# Fitting a nanobody to a RelE/ParE family toxin

A histidine sits on a helix of our target, offering a ring that can both lie against other side chains and form hydrogen bonds. Nearby runs a strand of mixed acidic and hydrophobic residues. The target is a type II toxin-antitoxin system RelE/ParE family toxin from Pseudomonadota, and the binder is a nanobody. All structures and outcomes here are computed predictions, plausible but untested by experiment.

Target sequence: MNAQHAHKLKLILSAMHVAEQADDLRAPASWRLHTLSGRYVGYWSLTVNGNWRVIFKFVGNDIELVDYLDYH

Starting nanobody: EVQLVESGGGLVEAGGSLRLSCVASGLVSIIKTQAWFRQVPGQEREFVSHIRTRDGATYYADSVKGRFTISRDNAKNAMYLQMNELKPDDTAVYYCAATSVYLANGVHPDLYQFWGQGTQVTVSS

Predicted complex (target, then binder):
Amino acid sequence: MNAQHAHKLKLILSAMHVAEQADDLRAPASWRLHTLSGRYVGYWSLTVNGNWRVIFKFVGNDIELVDYLDYH
Amino acid sequence: EVQLVESGGGLVEAGGSLRLSCVASGLVSIIKTQAWFRQVPGQEREFVSHIRTRDGATYYADSVKGRFTISRDNAKNAMYLQMNELKPDDTAVYYCAATSVYLANGVHPDLYQFWGQGTQVTVSS
């Protein structure tokens, strides 16, 4: 894992730790926060770097990270 | 800000048992998921198991299901790995890891923010 990727992931995890709602994760725009659809209704996606995504949902006010994917 | 210290590694014959411990110190209240990983020289770290601090939910790699048990003592901020029916293939350095997010499928090491120094487990035939 290169240093820039690790740093970006660390920032995302820190933001997820304190987030209480989805709007807390809309900045920066590079994360491209969005909902997923179809059978994944209720899940959200953030872009870490390049093709890597974190997929998560809220359980109450807490975030549960359900997947971490290399989209390529 | 969070320190993790593993202990309990050693040499054991195949079929034997070991119990690993990981004690967390520092800002331990931020820890939401703790895990064990293992690494053989020349290979990537391999996920073994994780446990969530809020509900105690556990998750295991297929290669260790039924033989290894992860547990946690909240009062001591300690995590344990009970390893039974050990095989030579279990030989590795075992690492304690932790992260500040609840994980459902936390098999990727990049998800973990804090790491211990490792403890050697060697299983002889």
């Amino acid at each position: 894992m290169n240093a820039q990727h690790a740093h970006k992931l660390k920032l995302i995890l820190s933001a997820m730790h304190v987030a209480e709602q989805a709007d807390d994760l809309r900045a920066p725009a590079s994360w491209r926060l969005h909902t997923l659809s179809g059978r994944y209704v209720g899940y959200w996606s953030l872009t870490v770097n390049g093709n890597w995504r974190v997929i998560f949902k809220f359980v109450g006010n807490d975030i549960e990270l359900v997947d971490y994917l290399d989209y390529h | 800000e969070v320190q993790l210290v593993e202990s309990g590694g050693g040499l054991v014959e195949a079929g034997g048992s070991l119990r690993l411990s990981c004690v967390a110190s520092g800002l331990v209240s931020i820890i939401k998921t703790q895990a064990w990983f293992r690494q053989v020289p020349g290979q990537e770290r391999e996920f073994v198991s994780h446990i969530r601090t809020r509900d105690g939910a556990t998750y295991y790699a297929d290669s260790v299901k039924g033989r290894f048990t992860i547990s946690r003592d909240n009062a001591k901020n300690a995590m344990y790995l009970q390893m039974n029916e050990l095989k030579p293939d279990d030989t590795a350095v075992y690492y304690c890891a932790a992260t500040s997010v609840y994980l459902a499928n936390g098999v990727h090491p990049d998800l973990y923010q804090f790491w211990g120094q490792g403890t050697q487990v060697t299983v002889s035939s």

Numbering is sequential along each chain, with no antibody scheme applied. At the start, binder Ile30 in CDR1 and Ser100 in CDR3 meet that histidine, target His17. In CDR2, Arg52 and Arg54 form salt bridges with target Glu64 and Asp62, respectively. CDR3 pairs its backbone with target Leu65 and continues toward target Tyr68.

Every mutation is in the binder. Each mutant is made from, and compared with, the best design so far, which we call the working design.

## The acidic strand and its surroundings

Q: What happens if we begin with R52Q/R54L/L103R/Q113E?

A: The combination is predicted to be strongly deleterious. The mutant cannot be placed reliably on the target, so we must reason from the old contacts. It removes the positive charges facing target Asp62 and Glu64, and puts a charge where leucine lay against target Leu65. Either change could be costly, but their effects cannot be separated.

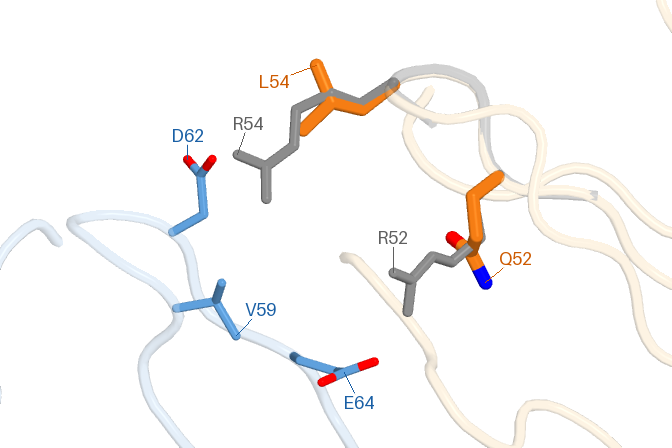
R54L and R52Q overlaid on the earlier pose near target Asp62 and Glu64, with old side chains gray, new ones orange and target residues blue. In every panel, a dashed line is a polar contact in that particular model; some don't hold up in repeat predictions, and the text doesn't count them.

Q: What does D110E do by lengthening an acidic side chain?

A: It is predicted to be neutral. Binder Asp110 rests against target Met1 and Tyr68, whereas glutamate keeps only Met1. Meanwhile, binder His108 gains a hydrogen bond to the backbone of target Tyr68. The loss and gain may offset each other, and we keep the starting design.

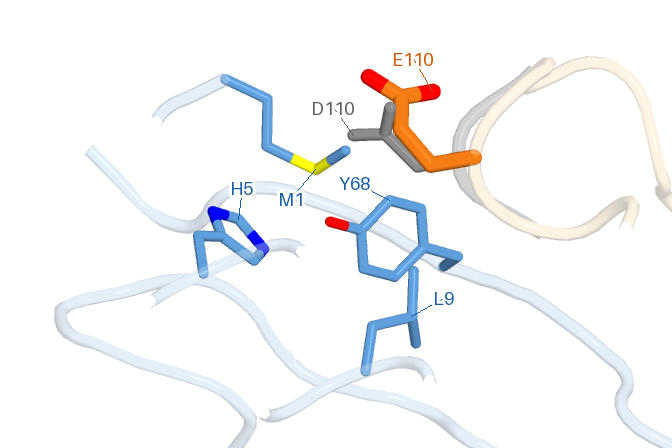
D110E beside target Met1, His5, Leu9 and Tyr68.

Q: How does CDR3 respond to S100D/Y102R/A104P/N105L?

A: This mutant is expected to be a much weaker binder, and no dependable bound arrangement emerges. In the working design, binder Tyr102 and Ala104 form backbone hydrogen bonds with target Leu65. Proline lacks an amide hydrogen and restricts the backbone, so it could disrupt that pairing, although the other mutations may matter as much.

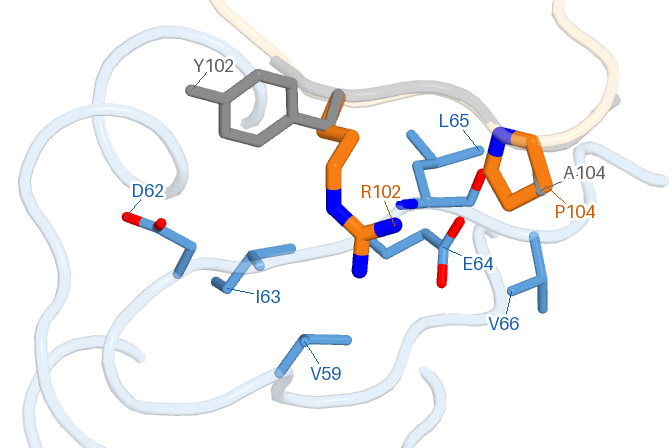
A104P and Y102R overlaid on the earlier pose, along target Asp62 through Val66.

Q: What about I30L, which moves a methyl branch?

A: The swap is predicted to be harmless, though it brings no gain and is not kept. Leucine leans on target His17 just as isoleucine does, suggesting that either shape serves this contact.

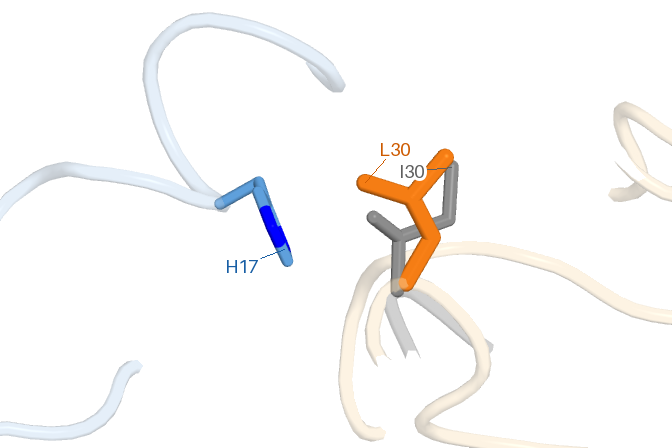
I30L next to target His17.

Q: Where does S100D/V101T/Y102H/L111I take us?

A: It is expected to hurt badly, and the mutant's position on the target is uncertain. Threonine adds polarity where binder Val101 met target Leu13, and aspartate adds charge beside target His17. The other mutations reshape side chains that lay against target Asp62, Leu65 and Tyr68. A poorer hydrophobic fit is one possible explanation.

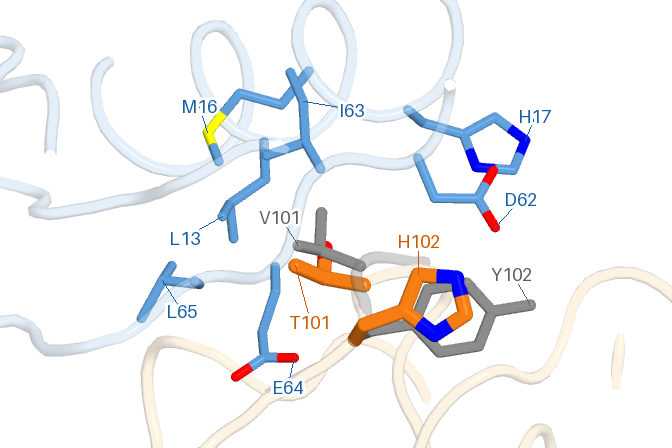
Y102H and V101T near target Leu13, His17, Asp62 and Leu65.

Q: What would you expect from R54K/A104W?

A: The pair is predicted to be beneficial and enters the working design. Binder Lys54 forms salt bridges with target Asp62 and Glu64, where arginine reached only Asp62. Binder Trp104 retains alanine's backbone pairing with target Leu65 and contact with Val66, while also lying against target Lys57 and hydrogen bonding to Glu64. Nearby, binder Tyr102 now meets target Glu64, and binder Asn105 hydrogen bonds to target Asp67.

Tryptophan's broad ring and polar NH plausibly suit this mixed surface, but neither mutation is tested alone.

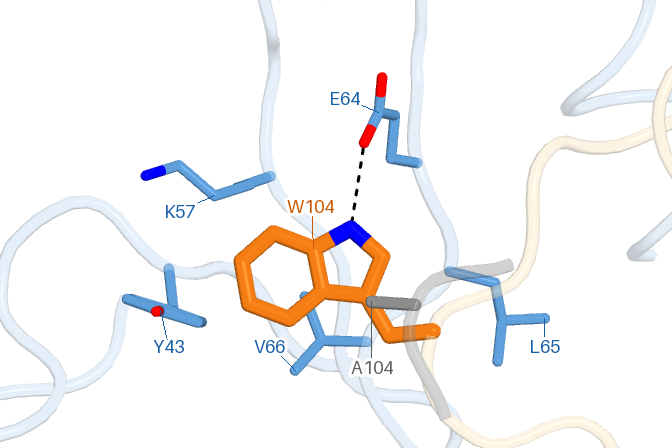
A104W among target Tyr43, Lys57, Glu64, Leu65 and Val66.

Q: From here, how does K54M/S100N/L103I/L111F fare?

A: It is predicted to be very harmful, with no trustworthy placement on the target. Methionine cannot make the salt bridges of binder Lys54. The leucine replacements also change the shapes presented to target Leu9, Leu65 and Tyr68, which might spoil the fit even though they remain hydrophobic.

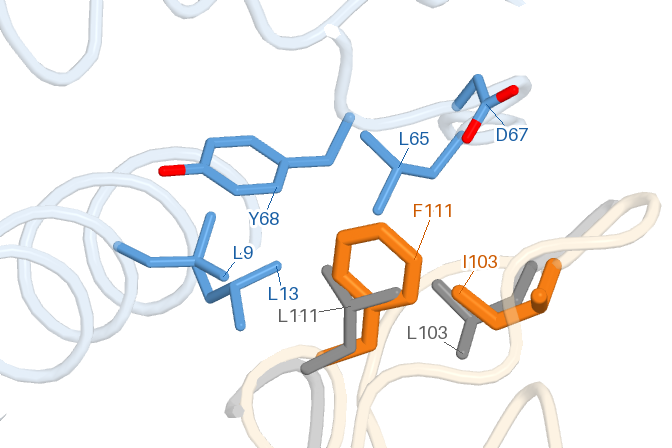
L111F and L103I near target Leu9, Leu65 and Tyr68.

Q: What does Y102R do by itself, beside the target's acidic residues?

A: It is expected to hurt, so tyrosine stays. Arginine preserves the backbone pairing and the contact with target Glu64, but trades target Asp62 for Val59. Although binder Lys32 gains a salt bridge to target Asp62, binder Lys54 loses its salt bridges and binder Trp104 loses contact with target Lys57. The added charge seems to disturb a network that already serves these acids.

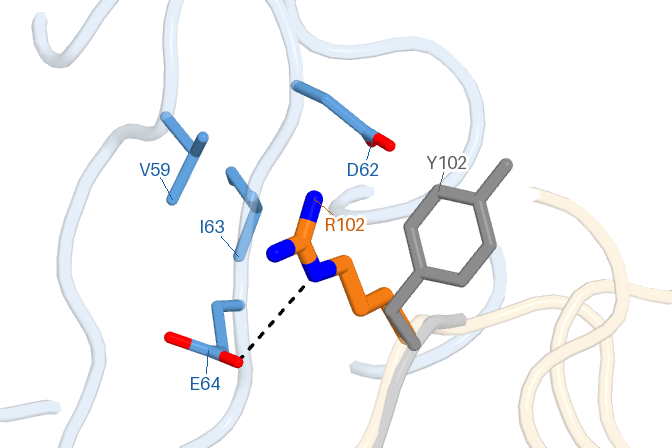
Y102R beside target Val59, Asp62, Ile63 and Glu64.

## CDR1 and the helix histidine

Q: What does I30L do now that binder Lys54 and Trp104 are present?

A: Again it is predicted to be neutral. Either side chain rests on target His17, and the working design keeps isoleucine.

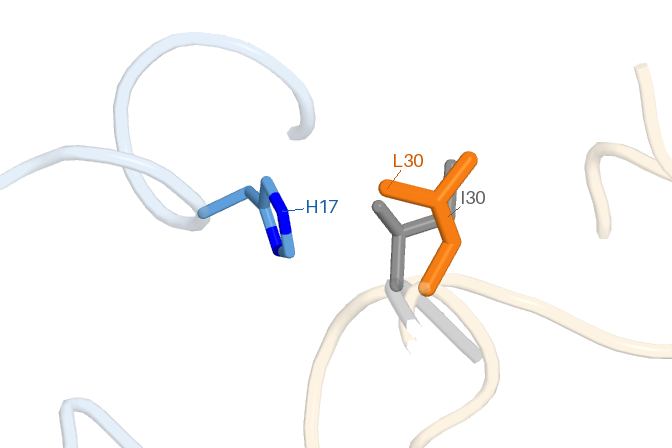
I30L alongside target His17.

Q: And K32R, which exchanges one positive side chain for another?

A: This mutant is expected to be a stronger binder and becomes the working design. Lysine only grazes target His17. Arginine lies against it and hydrogen bonds to its side chain and backbone, while binder Val101 gains contact with target Leu65. Since the charge is unchanged, the benefit probably comes from the reach and hydrogen bond donors of arginine's flat guanidinium group.

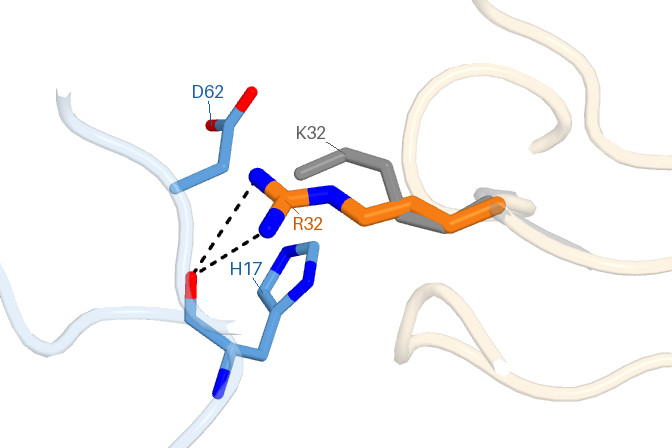
K32R with target His17 and Asp62.

Q: What follows from I30L/T99V?

A: The pair is predicted to be deleterious. The mutated positions change little: binder residue 30 still meets target His17, and binder residue 99 still skims target Leu13. Elsewhere, binder Val101 loses target Leu65, binder Leu111 gains target Leu9, and binder Asn105 trades its hydrogen bond to target Asp67 for backbone pairing with Val66. The earlier neutrality of I30L casts suspicion on T99V, but the contacts offer no clear explanation.

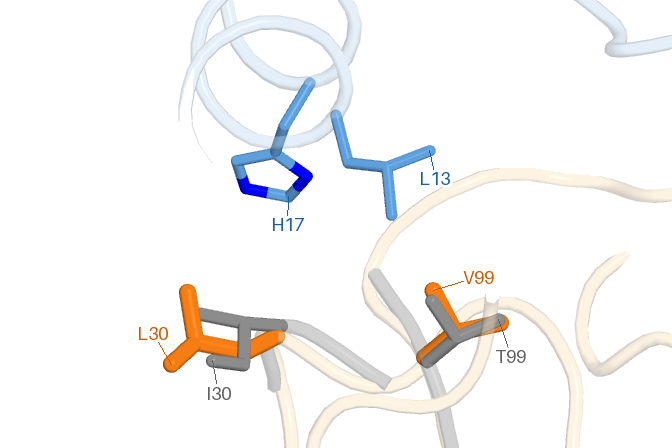
I30L and T99V near target Leu13 and His17.

Q: How does Q34M affect the design?

A: It is expected neither to help nor to hurt, and is set aside. Neither glutamine nor methionine touches the target consistently. Binder Arg32 loses its hydrogen bond to the side chain of target His17, apparently at little cost.

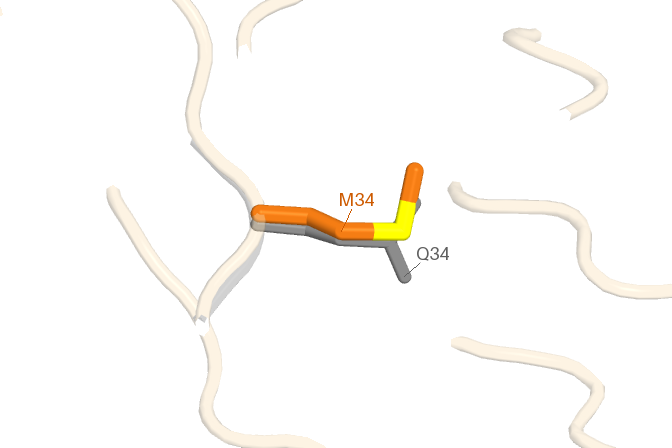
Q34M, with no target residue close enough to be drawn.

## CDR3 and its neighbours across helix and strand

Q: What do you make of K54R/S100T/Y102I/W104S?

A: Together they are predicted to be highly deleterious. Binder Ser104 keeps tryptophan's hydrogen bonds but loses its packing against target Lys57, Glu64 and Val66, and binder Arg54 bridges only to target Asp62. Binder Thr100 lacks serine's backbone hydrogen bond to target His17, while binder Arg32 gives up much of its contact with that histidine for target Asp62.

Binder Ile102 adds backbone pairing with target Ile63, which apparently cannot make up for these losses.

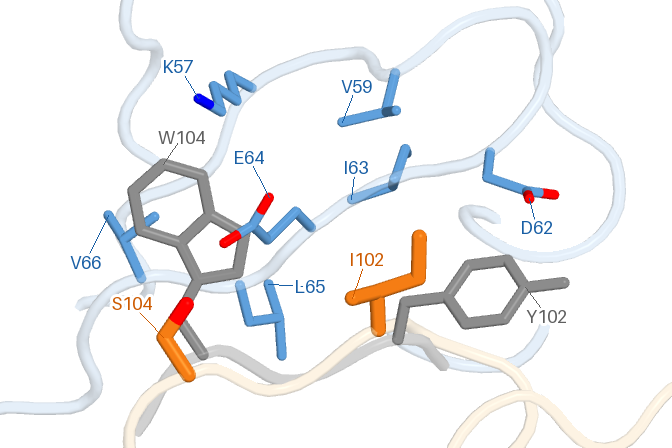
Y102I and W104S near target Lys57 and Asp62 through Val66.

Q: Suppose we try R52G/K54R/S100G/L111N?

A: We expect a far weaker binder, and no convincing complex is found. Glycine removes the salt bridge from binder Arg52 to target Glu64, and asparagine puts a polar group where binder Leu111 met target Tyr68. The glycines may also loosen their loops. Any of these could contribute.

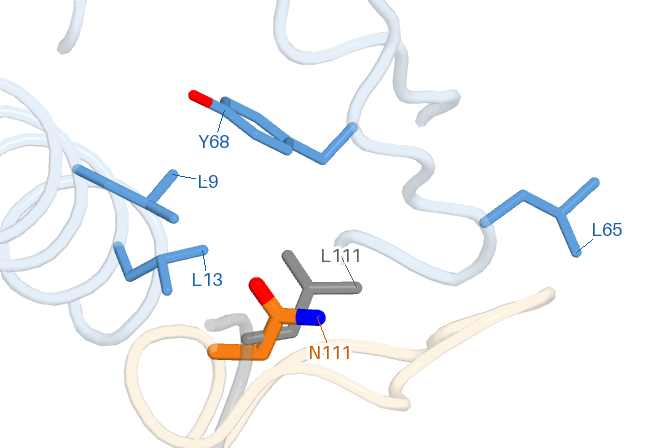
L111N among target Leu9, Leu13, Leu65 and Tyr68.

Q: What comes of I30L/Q34M/S100L/D110E?

A: The set is predicted to be helpful, and all of it is carried forward. Binder Leu100 keeps serine's contact and backbone hydrogen bond with target His17, and also reaches target Ser14. Binder Leu30 still meets target His17, binder Glu110 still meets target Met1, and binder Met34 makes no lasting contact.

The mutations other than S100L were each neutral in earlier designs. Fuller coverage of the helix by leucine is therefore a reasonable inference, though no mutant isolates it.

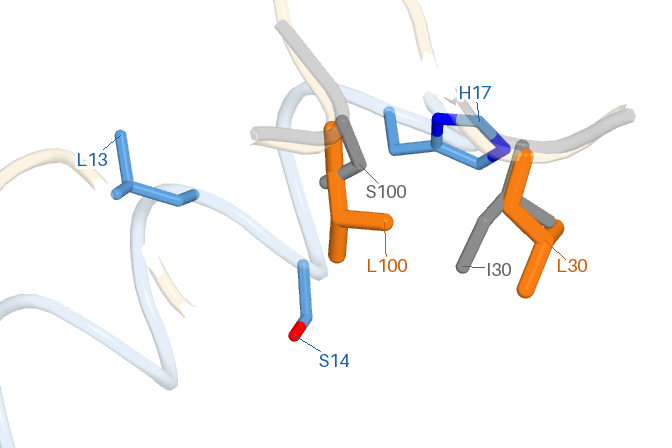
S100L and I30L beside target Leu13, Ser14 and His17.

Q: How does L30F/L100K/Y102L/Q113L compare?

A: It is expected to hurt greatly. Binder Lys100 loses target Ser14 and the backbone hydrogen bond to target His17. Binder Arg32 leaves that histidine for a salt bridge with target Asp62, although binder Phe30 stays in contact with the histidine. There are gains too: binder Leu113 settles against target Lys10 and Leu13, and binder Leu102 adds backbone pairing with target Ile63. The losses around the histidine seem to outweigh them.

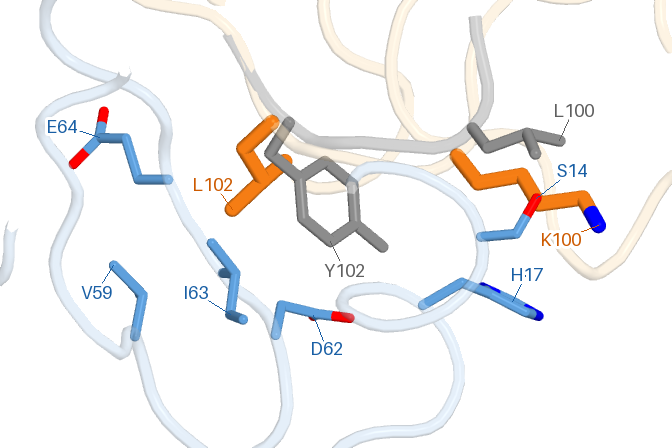
Y102L and L100K near target Ser14, His17, Asp62 and Glu64.

Q: What is the effect of L30G/R32L/Y102V/Q113D?

A: This mutant is predicted to be a much weaker binder. Binder Gly30 scarcely reaches target His17, and binder Leu32 and Asp113 have no persistent target contact. On the strand, binder Val102 loses target Asp62, and binder Lys54 loses its salt bridge to target Glu64. Thinner contact with helix and strand together probably explains the decline.

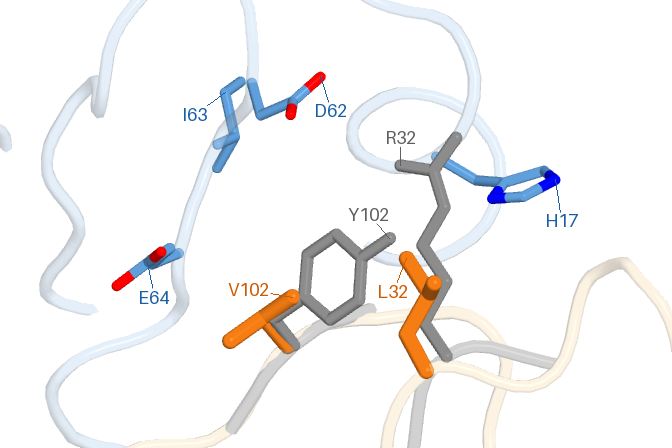
Y102V and R32L with target His17, Asp62, Ile63 and Glu64.

Q: What happens when L103V/H108W shrinks one side chain and enlarges another?

A: The pair is predicted to be harmful and is not kept. Binder Val103 only brushes target Leu65, which leucine contacted closely. Binder Trp108 retains histidine's contacts with target Trp52 and Tyr68 and adds a hydrogen bond to the latter's backbone. Lost hydrophobic contact at binder position 103 is a plausible cause, but the larger ring could also carry a cost.

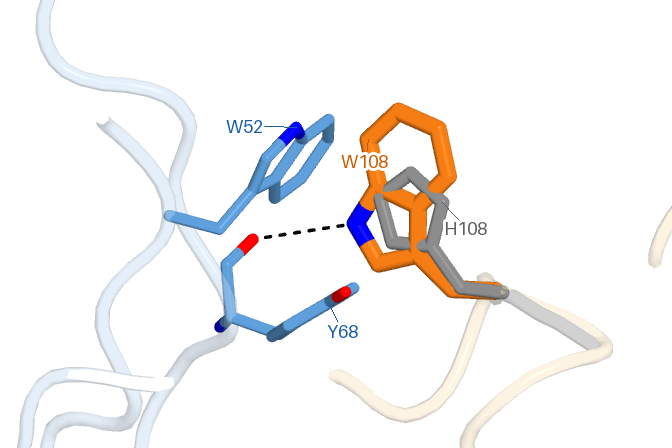
H108W against target Trp52 and Tyr68.

## The whole interface

The best design overall carries I30L/K32R/Q34M/R54K/S100L/A104W/D110E. It is expected to be a much stronger binder than the starting nanobody, and its interface is modelled with confidence.

Final sequence: EVQLVESGGGLVEAGGSLRLSCVASGLVSLIRTMAWFRQVPGQEREFVSHIRTKDGATYYADSVKGRFTISRDNAKNAMYLQMNELKPDDTAVYYCAATLVYLWNGVHPELYQFWGQGTQVTVSS

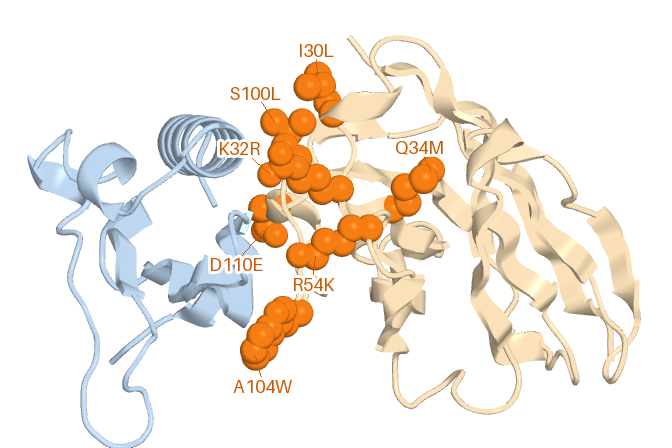
The final complex, with the target pale blue, the binder pale orange and side chains that differ from the start shown as orange spheres.

So what does this target want? Around target His17, the predictions favor arginine at binder position 32 for hydrogen bonding, with aliphatic side chains nearby. Isoleucine or leucine serves at binder position 30, and leucine at 100 extends the contact to target Ser14.

Along the strand, they favor backbone pairing from binder positions 102 and 104 to target Leu65. The best design carries tyrosine and tryptophan there, while binder Arg52 and Lys54 supply positive charge for target Glu64 and Asp62, and binder Asn105 hydrogen bonds to target Asp67. Hydrophobic binder residues Val101, Leu103 and Leu111 cover target Leu9, Leu13, Leu65 and Tyr68, and binder His108 sets a ring against target Trp52 and Tyr68.

The predictions disfavor arginine at binder position 102, despite the nearby acids. Less certainly, because these changes come in groups, they also disfavor removing CDR2's positive charges, putting proline in the paired backbone, shrinking or adding polarity to the hydrophobic contacts, and drawing binder Arg32 away from target His17.